# Reading the interface between a nanobody and a pentapeptide repeat protein

The target, a Hyphomicrobiales pentapeptide repeat-containing protein or perhaps one domain of it: MTQAARGETRREFRIDLSGTFIRRTDLSNADLEGADLRGADCAFVNFRGANLRDAMLDGTNLKGADLTGVRNLTRAQIARAIIDDQTILPSALAE

The starting binder, a nanobody: DVQLVESGGGSVQAGGSLRLSCAASGRISDFKTMAWFRQAPGKEREFVVAIKISDDSTSYADSVKGRFTISVDNAKDTVYLQMNSLKPEDTAVYYCAAFRPPPKYPEENQYWGLGTQVTVSS

Modelled complex:
Amino acid sequence: MTQAARGETRREFRIDLSGTFIRRTDLSNADLEGADLRGADCAFVNFRGANLRDAMLDGTNLKGADLTGVRNLTRAQIARAIIDDQTILPSALAE
Amino acid sequence: DVQLVESGGGSVQAGGSLRLSCAASGRISDFKTMAWFRQAPGKEREFVVAIKISDDSTSYADSVKGRFTISVDNAKDTVYLQMNSLKPEDTAVYYCAAFRPPPKYPEENQYWGLGTQVTVSS
């Protein structure tokens, strides 16, 4: 997409990984802004330092996932995902 | 029923370049997303890059941003990974993956190639 259009936001990355089976994969420091992860199996995925701004996490299996240092993740996003006591939350959300 | 075949792997010295290809036996326009993952010995499979087929939006791992570029040739049903400024830590088997829109049957949701070896020596 060109940058010629006035008022148009800069290119947004909206990768669609919904419903995928990617457990135990290393997504550390991945730029997943706006990514669709709804229903994906991300158990034990390494998300350390990833950018999850506006990522869609409805029904995402995050059991055992490592979210240490993830950027731009909100409590509302996590509340829509499936977590367990092995899920490591970023310190900003661990309170 | 789609098969993905990676090619273009090989050995190269640090600072070099390689271009990987992933040829699909079916039409890649039927997928929502295609991606490259890699796996080094003793490590978990690592996300490298993905591209959304409908609009070419991309997402890269920070470790490869600015060095790797994914592209699509719809006419040849092939996805490419241009890898520049290669480092020893890029050494891995590189896998192509394809993801369909949600189907009635989950087993038709995603496909993986067998991988192509990339070795970067210092």

The site consists mainly of target loops from Ile15 to Asp31, together with Arg71. The nanobody meets it with its framework and all three variable loops, CDR1, CDR2 and CDR3. Every structure and binding outcome here is computed, and none has been measured.

Residues are numbered sequentially along each chain, with no antibody scheme, and belong to the nanobody unless assigned to the target. Each candidate is compared with the working design, the best one so far.

## CDR3 and CDR1

What does Gln110Lys do in CDR3? It is predicted to impair binding severely. Gln110 lies against target Phe21 and hydrogen-bonds to its backbone, whereas the lysine version cannot be placed on the target with confidence. A charged amine may be a poor substitute for a neutral amide here.

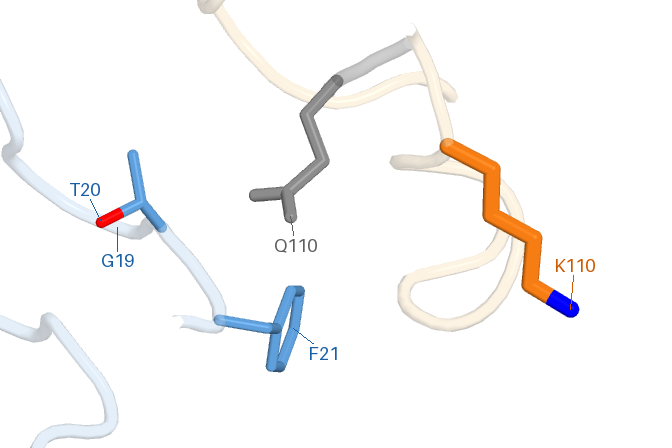
Gln110Lys overlaid on the earlier pose near target Gly19, Thr20 and Phe21, with the old side chain gray, the new one orange and target residues blue. Each close-up shows one of several predicted models, with close polar atoms joined by dashes; a bond that most other predictions lack is treated as absent in the text.

How does Phe99Asn, also in CDR3, compare? It comes out far behind in the prediction. The phenylalanine ring rests on target Leu17 and Thr20, and with asparagine no reliable complex emerges. A small polar group probably cannot cover that partly hydrophobic patch.

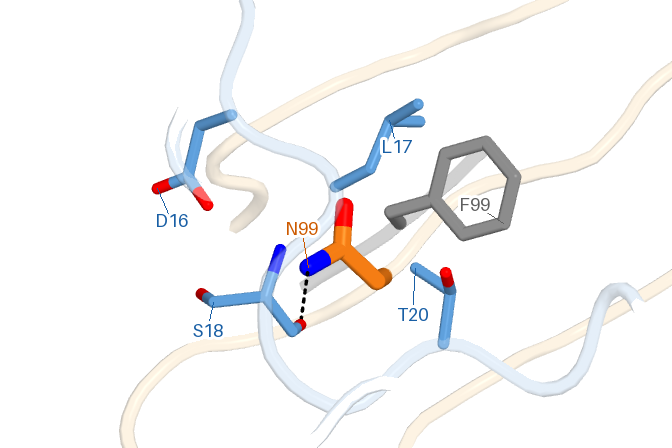
Phe99Asn beside target Asp16, Leu17, Ser18 and Thr20.

And Ile28Thr in CDR1? This mutation is predicted to improve binding and enters the working design. Neither residue keeps a steady hold on the target, so the contacts do not explain the gain.

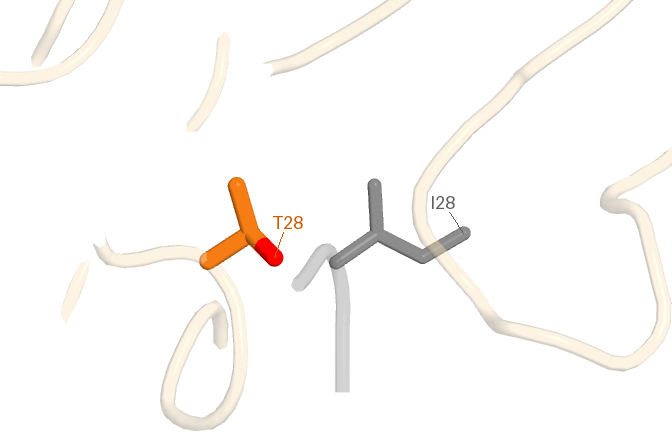
Ile28Thr with the old binder overlaid on the new pose and no target residue near enough to draw.

What happens with Gln110Asn, which shortens the side chain by one carbon? The candidate falls far behind in the prediction. Asparagine retains both the hydrogen bond and the contact with target Phe21, and Glu107 now touches that residue too. Nothing in these contacts accounts for the loss, though the shorter reach might strain the fit.

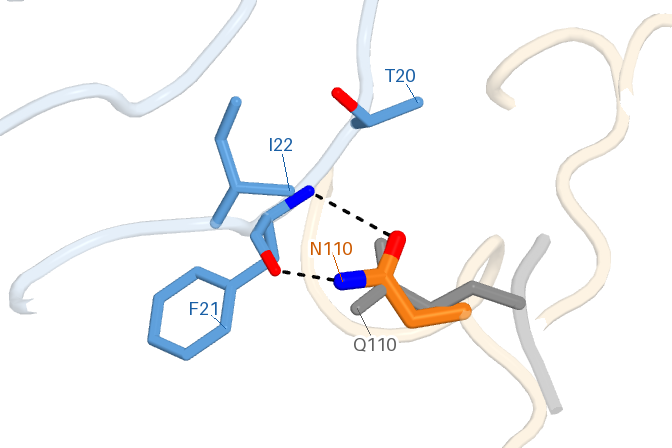
Gln110Asn beside target Thr20, Phe21 and Ile22.

## CDR2 and its neighbours

Where does Thr58Glu in CDR2 leave the design? Predicted binding is impaired. Threonine only grazes target Ile15, and glutamate makes no lasting contact. So small a change is a thin explanation, although added negative charge may be unwelcome near an acidic site.

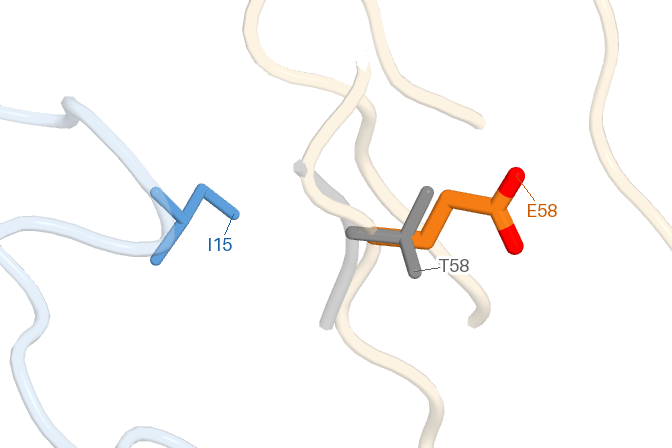
Thr58Glu beside target Ile15.

What comes of Lys32Asn + Ala50Asp, in CDR1 and CDR2? The pair is predicted to impair binding badly, and its placement on the target becomes uncertain. Lys32 forms a salt bridge with target Asp16 and hydrogen-bonds to target Ser18, while Ala50 sits against target Ile15. Removing the salt bridge or putting a charge beside a hydrophobic side chain could each be responsible.

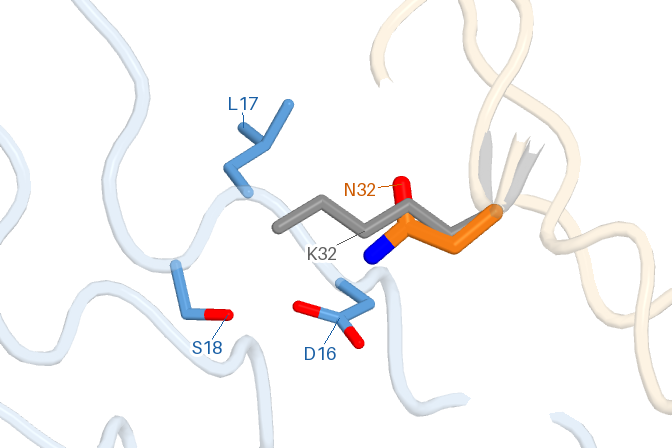
Lys32Asn overlaid on the earlier pose near target Asp16, Leu17 and Ser18.

How do Asp56Gly + Ser59Ala fare in CDR2? Together they come out ahead in the prediction, and both are carried forward. Position 56 has no steady target contact before or after. Ala59 stays against target Ile15 but gives up serine's hydrogen bond to the backbone of target Asp31. A nonpolar side chain may suit this spot, but this candidate alone cannot divide the credit.

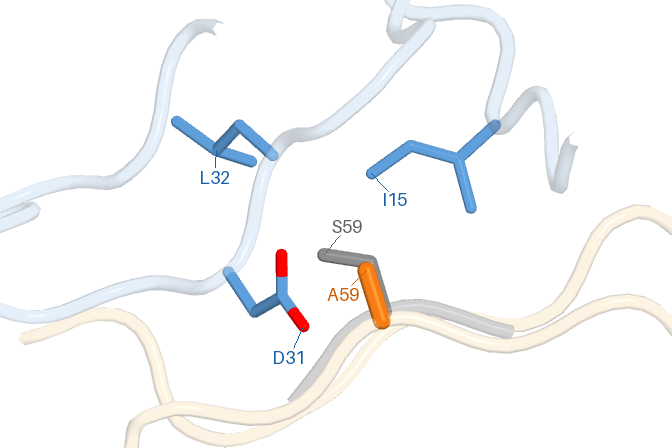
Ser59Ala beside target Ile15, Asp31 and Leu32.

What about reversing a CDR2 charge with Lys52Asp? The prediction is about level, so the working design keeps lysine. Both residues merely brush target Arg14 and Ile15. Elsewhere, Lys32 loses its hydrogen bonds to target Ser18 and Ala59 its contact with target Ile15, apparently at little net cost.

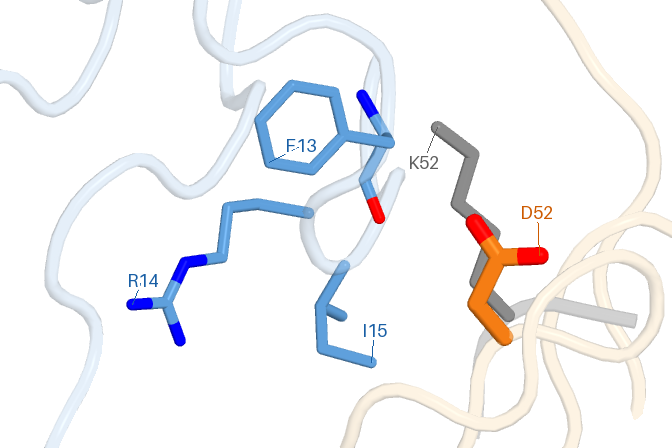
Lys52Asp beside target Phe13, Arg14 and Ile15.

## Across the three loops

What does an aromatic ring bring to CDR3 in Gln110Tyr? It is predicted to impair binding sharply. Tyrosine still meets target Phe21 but loses the backbone hydrogen bond, and Lys65 no longer nestles against target Asp31. Since asparagine keeps the bond and also falls far behind, the position seems to need glutamine's length and amide together.

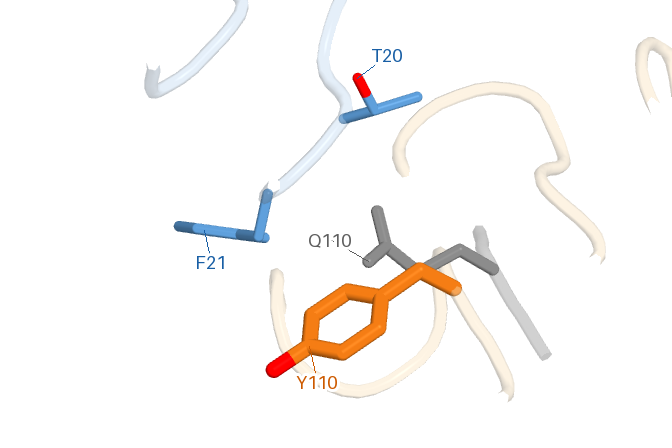
Gln110Tyr beside target Thr20 and Phe21.

What if Thr28Ile + Ala59Ser restore two starting residues? The candidate comes out behind in the prediction. Position 28 remains out of steady contact, while Ser59 touches target Ile15 and regains its hydrogen bond to target Asp31. That bond does not rescue the pair, and either mutation could carry the cost.

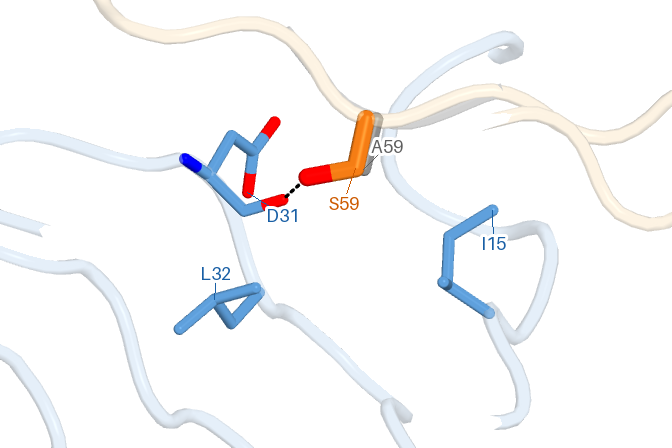
Ala59Ser beside target Ile15, Asp31 and Leu32.

How does Asp55Gly + Phe99Arg, spanning CDR2 and CDR3, turn out? Predicted binding suffers greatly, with no dependable bound arrangement. Asp55 has no steady contact to lose, but Phe99 lies on the target surface. The earlier asparagine result makes loss of the ring the likelier cause, although this pair does not isolate it.

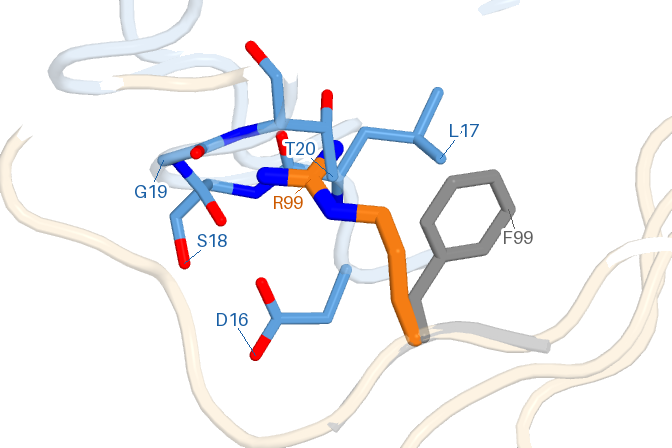
Phe99Arg overlaid on the earlier pose near target Asp16, Leu17, Ser18, Gly19 and Thr20.

What follows from Pro103Gly in CDR3? It is predicted to improve binding and joins the working design. Neither residue steadily touches the target, and Asn109 actually loses its hydrogen bond to the backbone of target Gly19. The contacts leave the gain unexplained, but trading rigid proline for flexible glycine may let the loop settle differently.

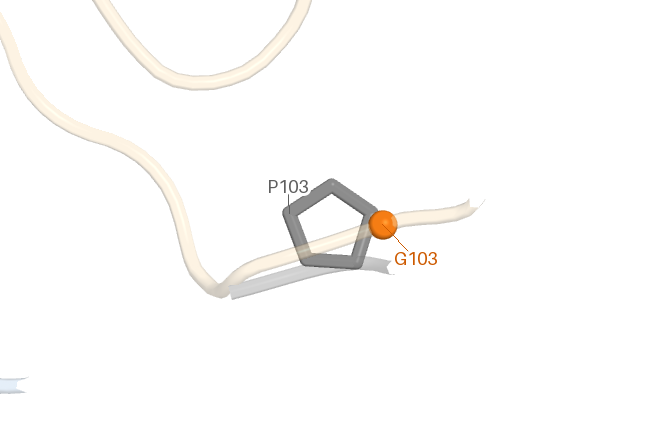
Pro103Gly, with no target residue near enough to draw.

## Around target Ile15 and Asp16

How does Lys52His play out in CDR2? It lands far behind in the prediction. In the current working design, Lys52 leans on target Asp16, whereas histidine only skims target Arg14, Ile15 and Asp16. Phe99 also loses a contact with target Ile22, and Asp62 moves away from the like charge of target Asp31. Because aspartate was tolerated in an earlier design, the ring's shape is a more plausible cause than the lost positive charge.

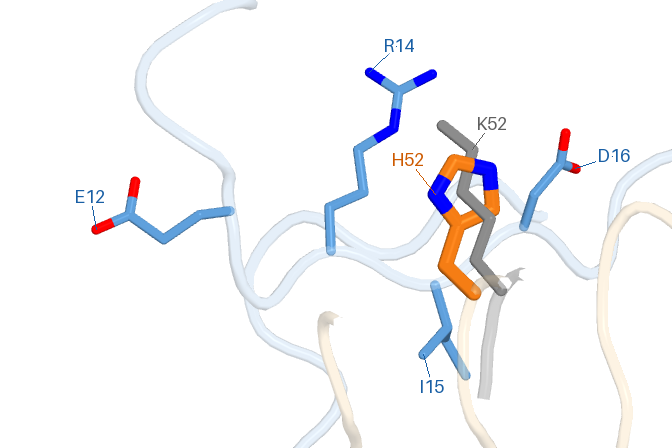
Lys52His beside target Glu12, Arg14, Ile15 and Asp16.

What does Ala59Ser do on its own? It is predicted to impair binding heavily. Serine again touches target Ile15 and bonds to the backbone of target Asp31, but Lys52 slips off target Asp16, Phe99 leaves target Ile22, and Asp62 again parts from target Asp31. This isolates a preference for alanine in the working design, perhaps because satisfying the hydroxyl shifts the wider interface.

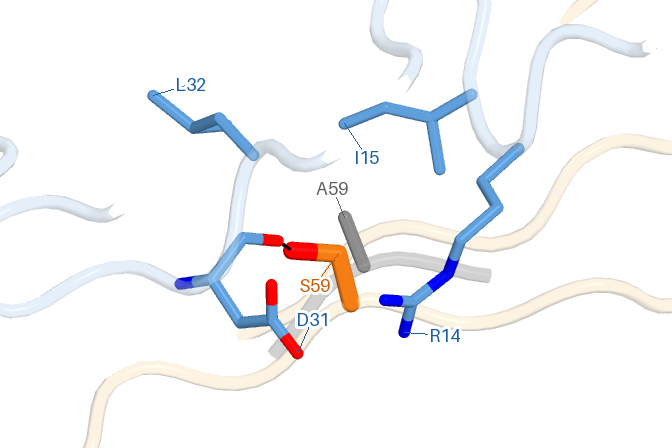
Ala59Ser beside target Arg14, Ile15, Asp31 and Leu32.

And two glycines in CDR2, Ala50Gly + Asp55Gly? Predicted binding hardly moves, and neither is kept. Position 50 now only grazes target Ile15, position 55 loses its faint contact with target Glu12 and Phe13, and Lys52 leaves target Asp16. Phe47 gains contact with target Ile15, possibly making up for the missing methyl group.

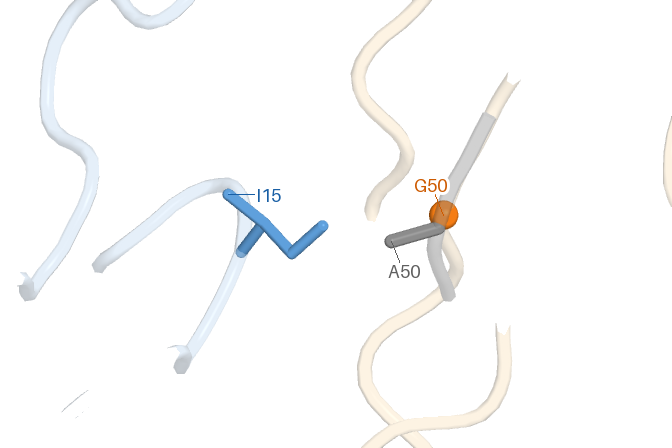
Ala50Gly beside target Ile15.

What difference does Thr33Ser make in CDR1? The prediction is essentially unchanged, so threonine stays. Serine preserves the hydrogen bond to the backbone of target Asp16, suggesting that the shared hydroxyl is the useful part. Phe99 loses contact with target Ile22 without an evident penalty.

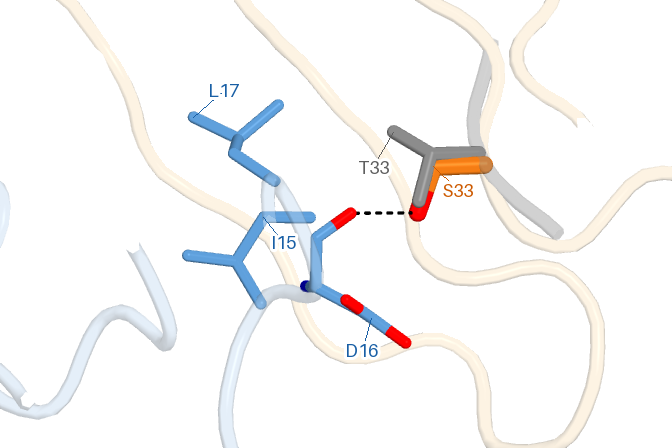
Thr33Ser beside target Ile15, Asp16 and Leu17.

How does a larger nonpolar side chain fare in Ala59Val? It comes out far behind in the prediction. Valine still touches target Ile15, but two backbone-to-backbone hydrogen bonds disappear, from Tyr60 to target Asp31 and from Asp62 to target Asn29. Lys52 also leaves target Asp16. The branched side chain probably wedges the backbones apart.

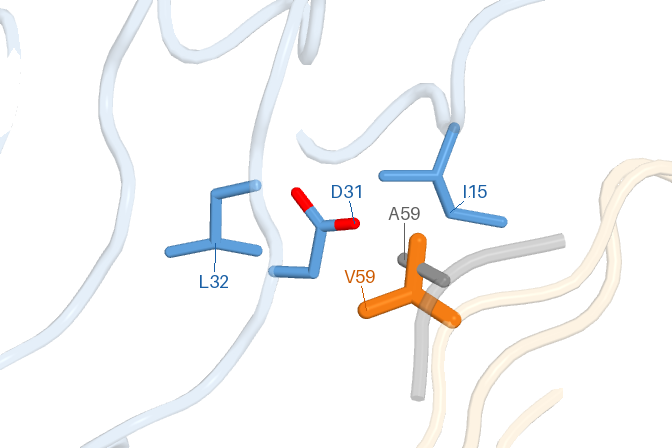
Ala59Val beside target Ile15, Asp31 and Leu32.

## What the target asks of a binder

The best design carries Ile28Thr + Asp56Gly + Ser59Ala + Pro103Gly and is predicted to bind far better than the start, with a confidently modelled interface.

Its sequence: DVQLVESGGGSVQAGGSLRLSCAASGRTSDFKTMAWFRQAPGKEREFVVAIKISDGSTAYADSVKGRFTISVDNAKDTVYLQMNSLKPEDTAVYYCAAFRPPGKYPEENQYWGLGTQVTVSS

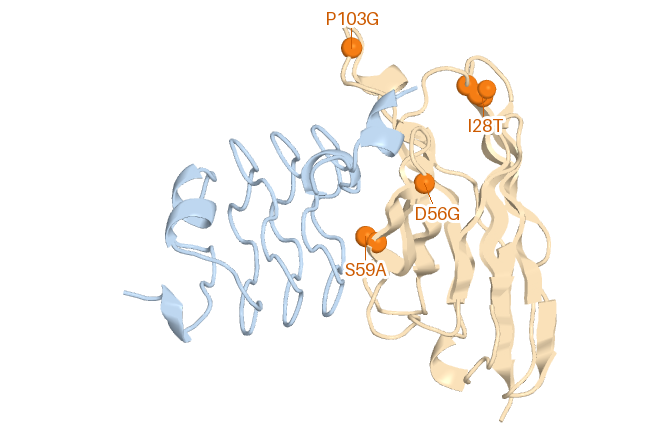
The whole final complex, with the target pale blue, the binder pale orange and side chains that differ from the start as orange spheres.

The predictions favor glutamine at 110 against target Phe21, phenylalanine at 99 over target Thr20 and Ile22, and alanine at 59 beside target Ile15. At target Asp16, the best design offers a salt bridge from Lys32, though that lysine is never tested alone, and a hydrogen bond from position 33, where threonine or serine serves.

The framework carries much of the rest in the model, untested by mutation. Arg45 and Phe47 pair their backbones with target Asp26, Tyr60 with target Asp31, and Asp62 with target Asn29. Salt bridges link Asp62 to target Arg71 and Lys65 to target Asp31. Away from steady contact, the predictions favor Thr28 and Gly103, while Gly56 is supported only together with Ala59.

They argue against lysine, asparagine or tyrosine at 110, a polar replacement at 99, histidine at 52 and glutamate at 58. At 59 they favor a side chain that is both small and nonpolar, avoiding serine's hydroxyl and valine's bulk.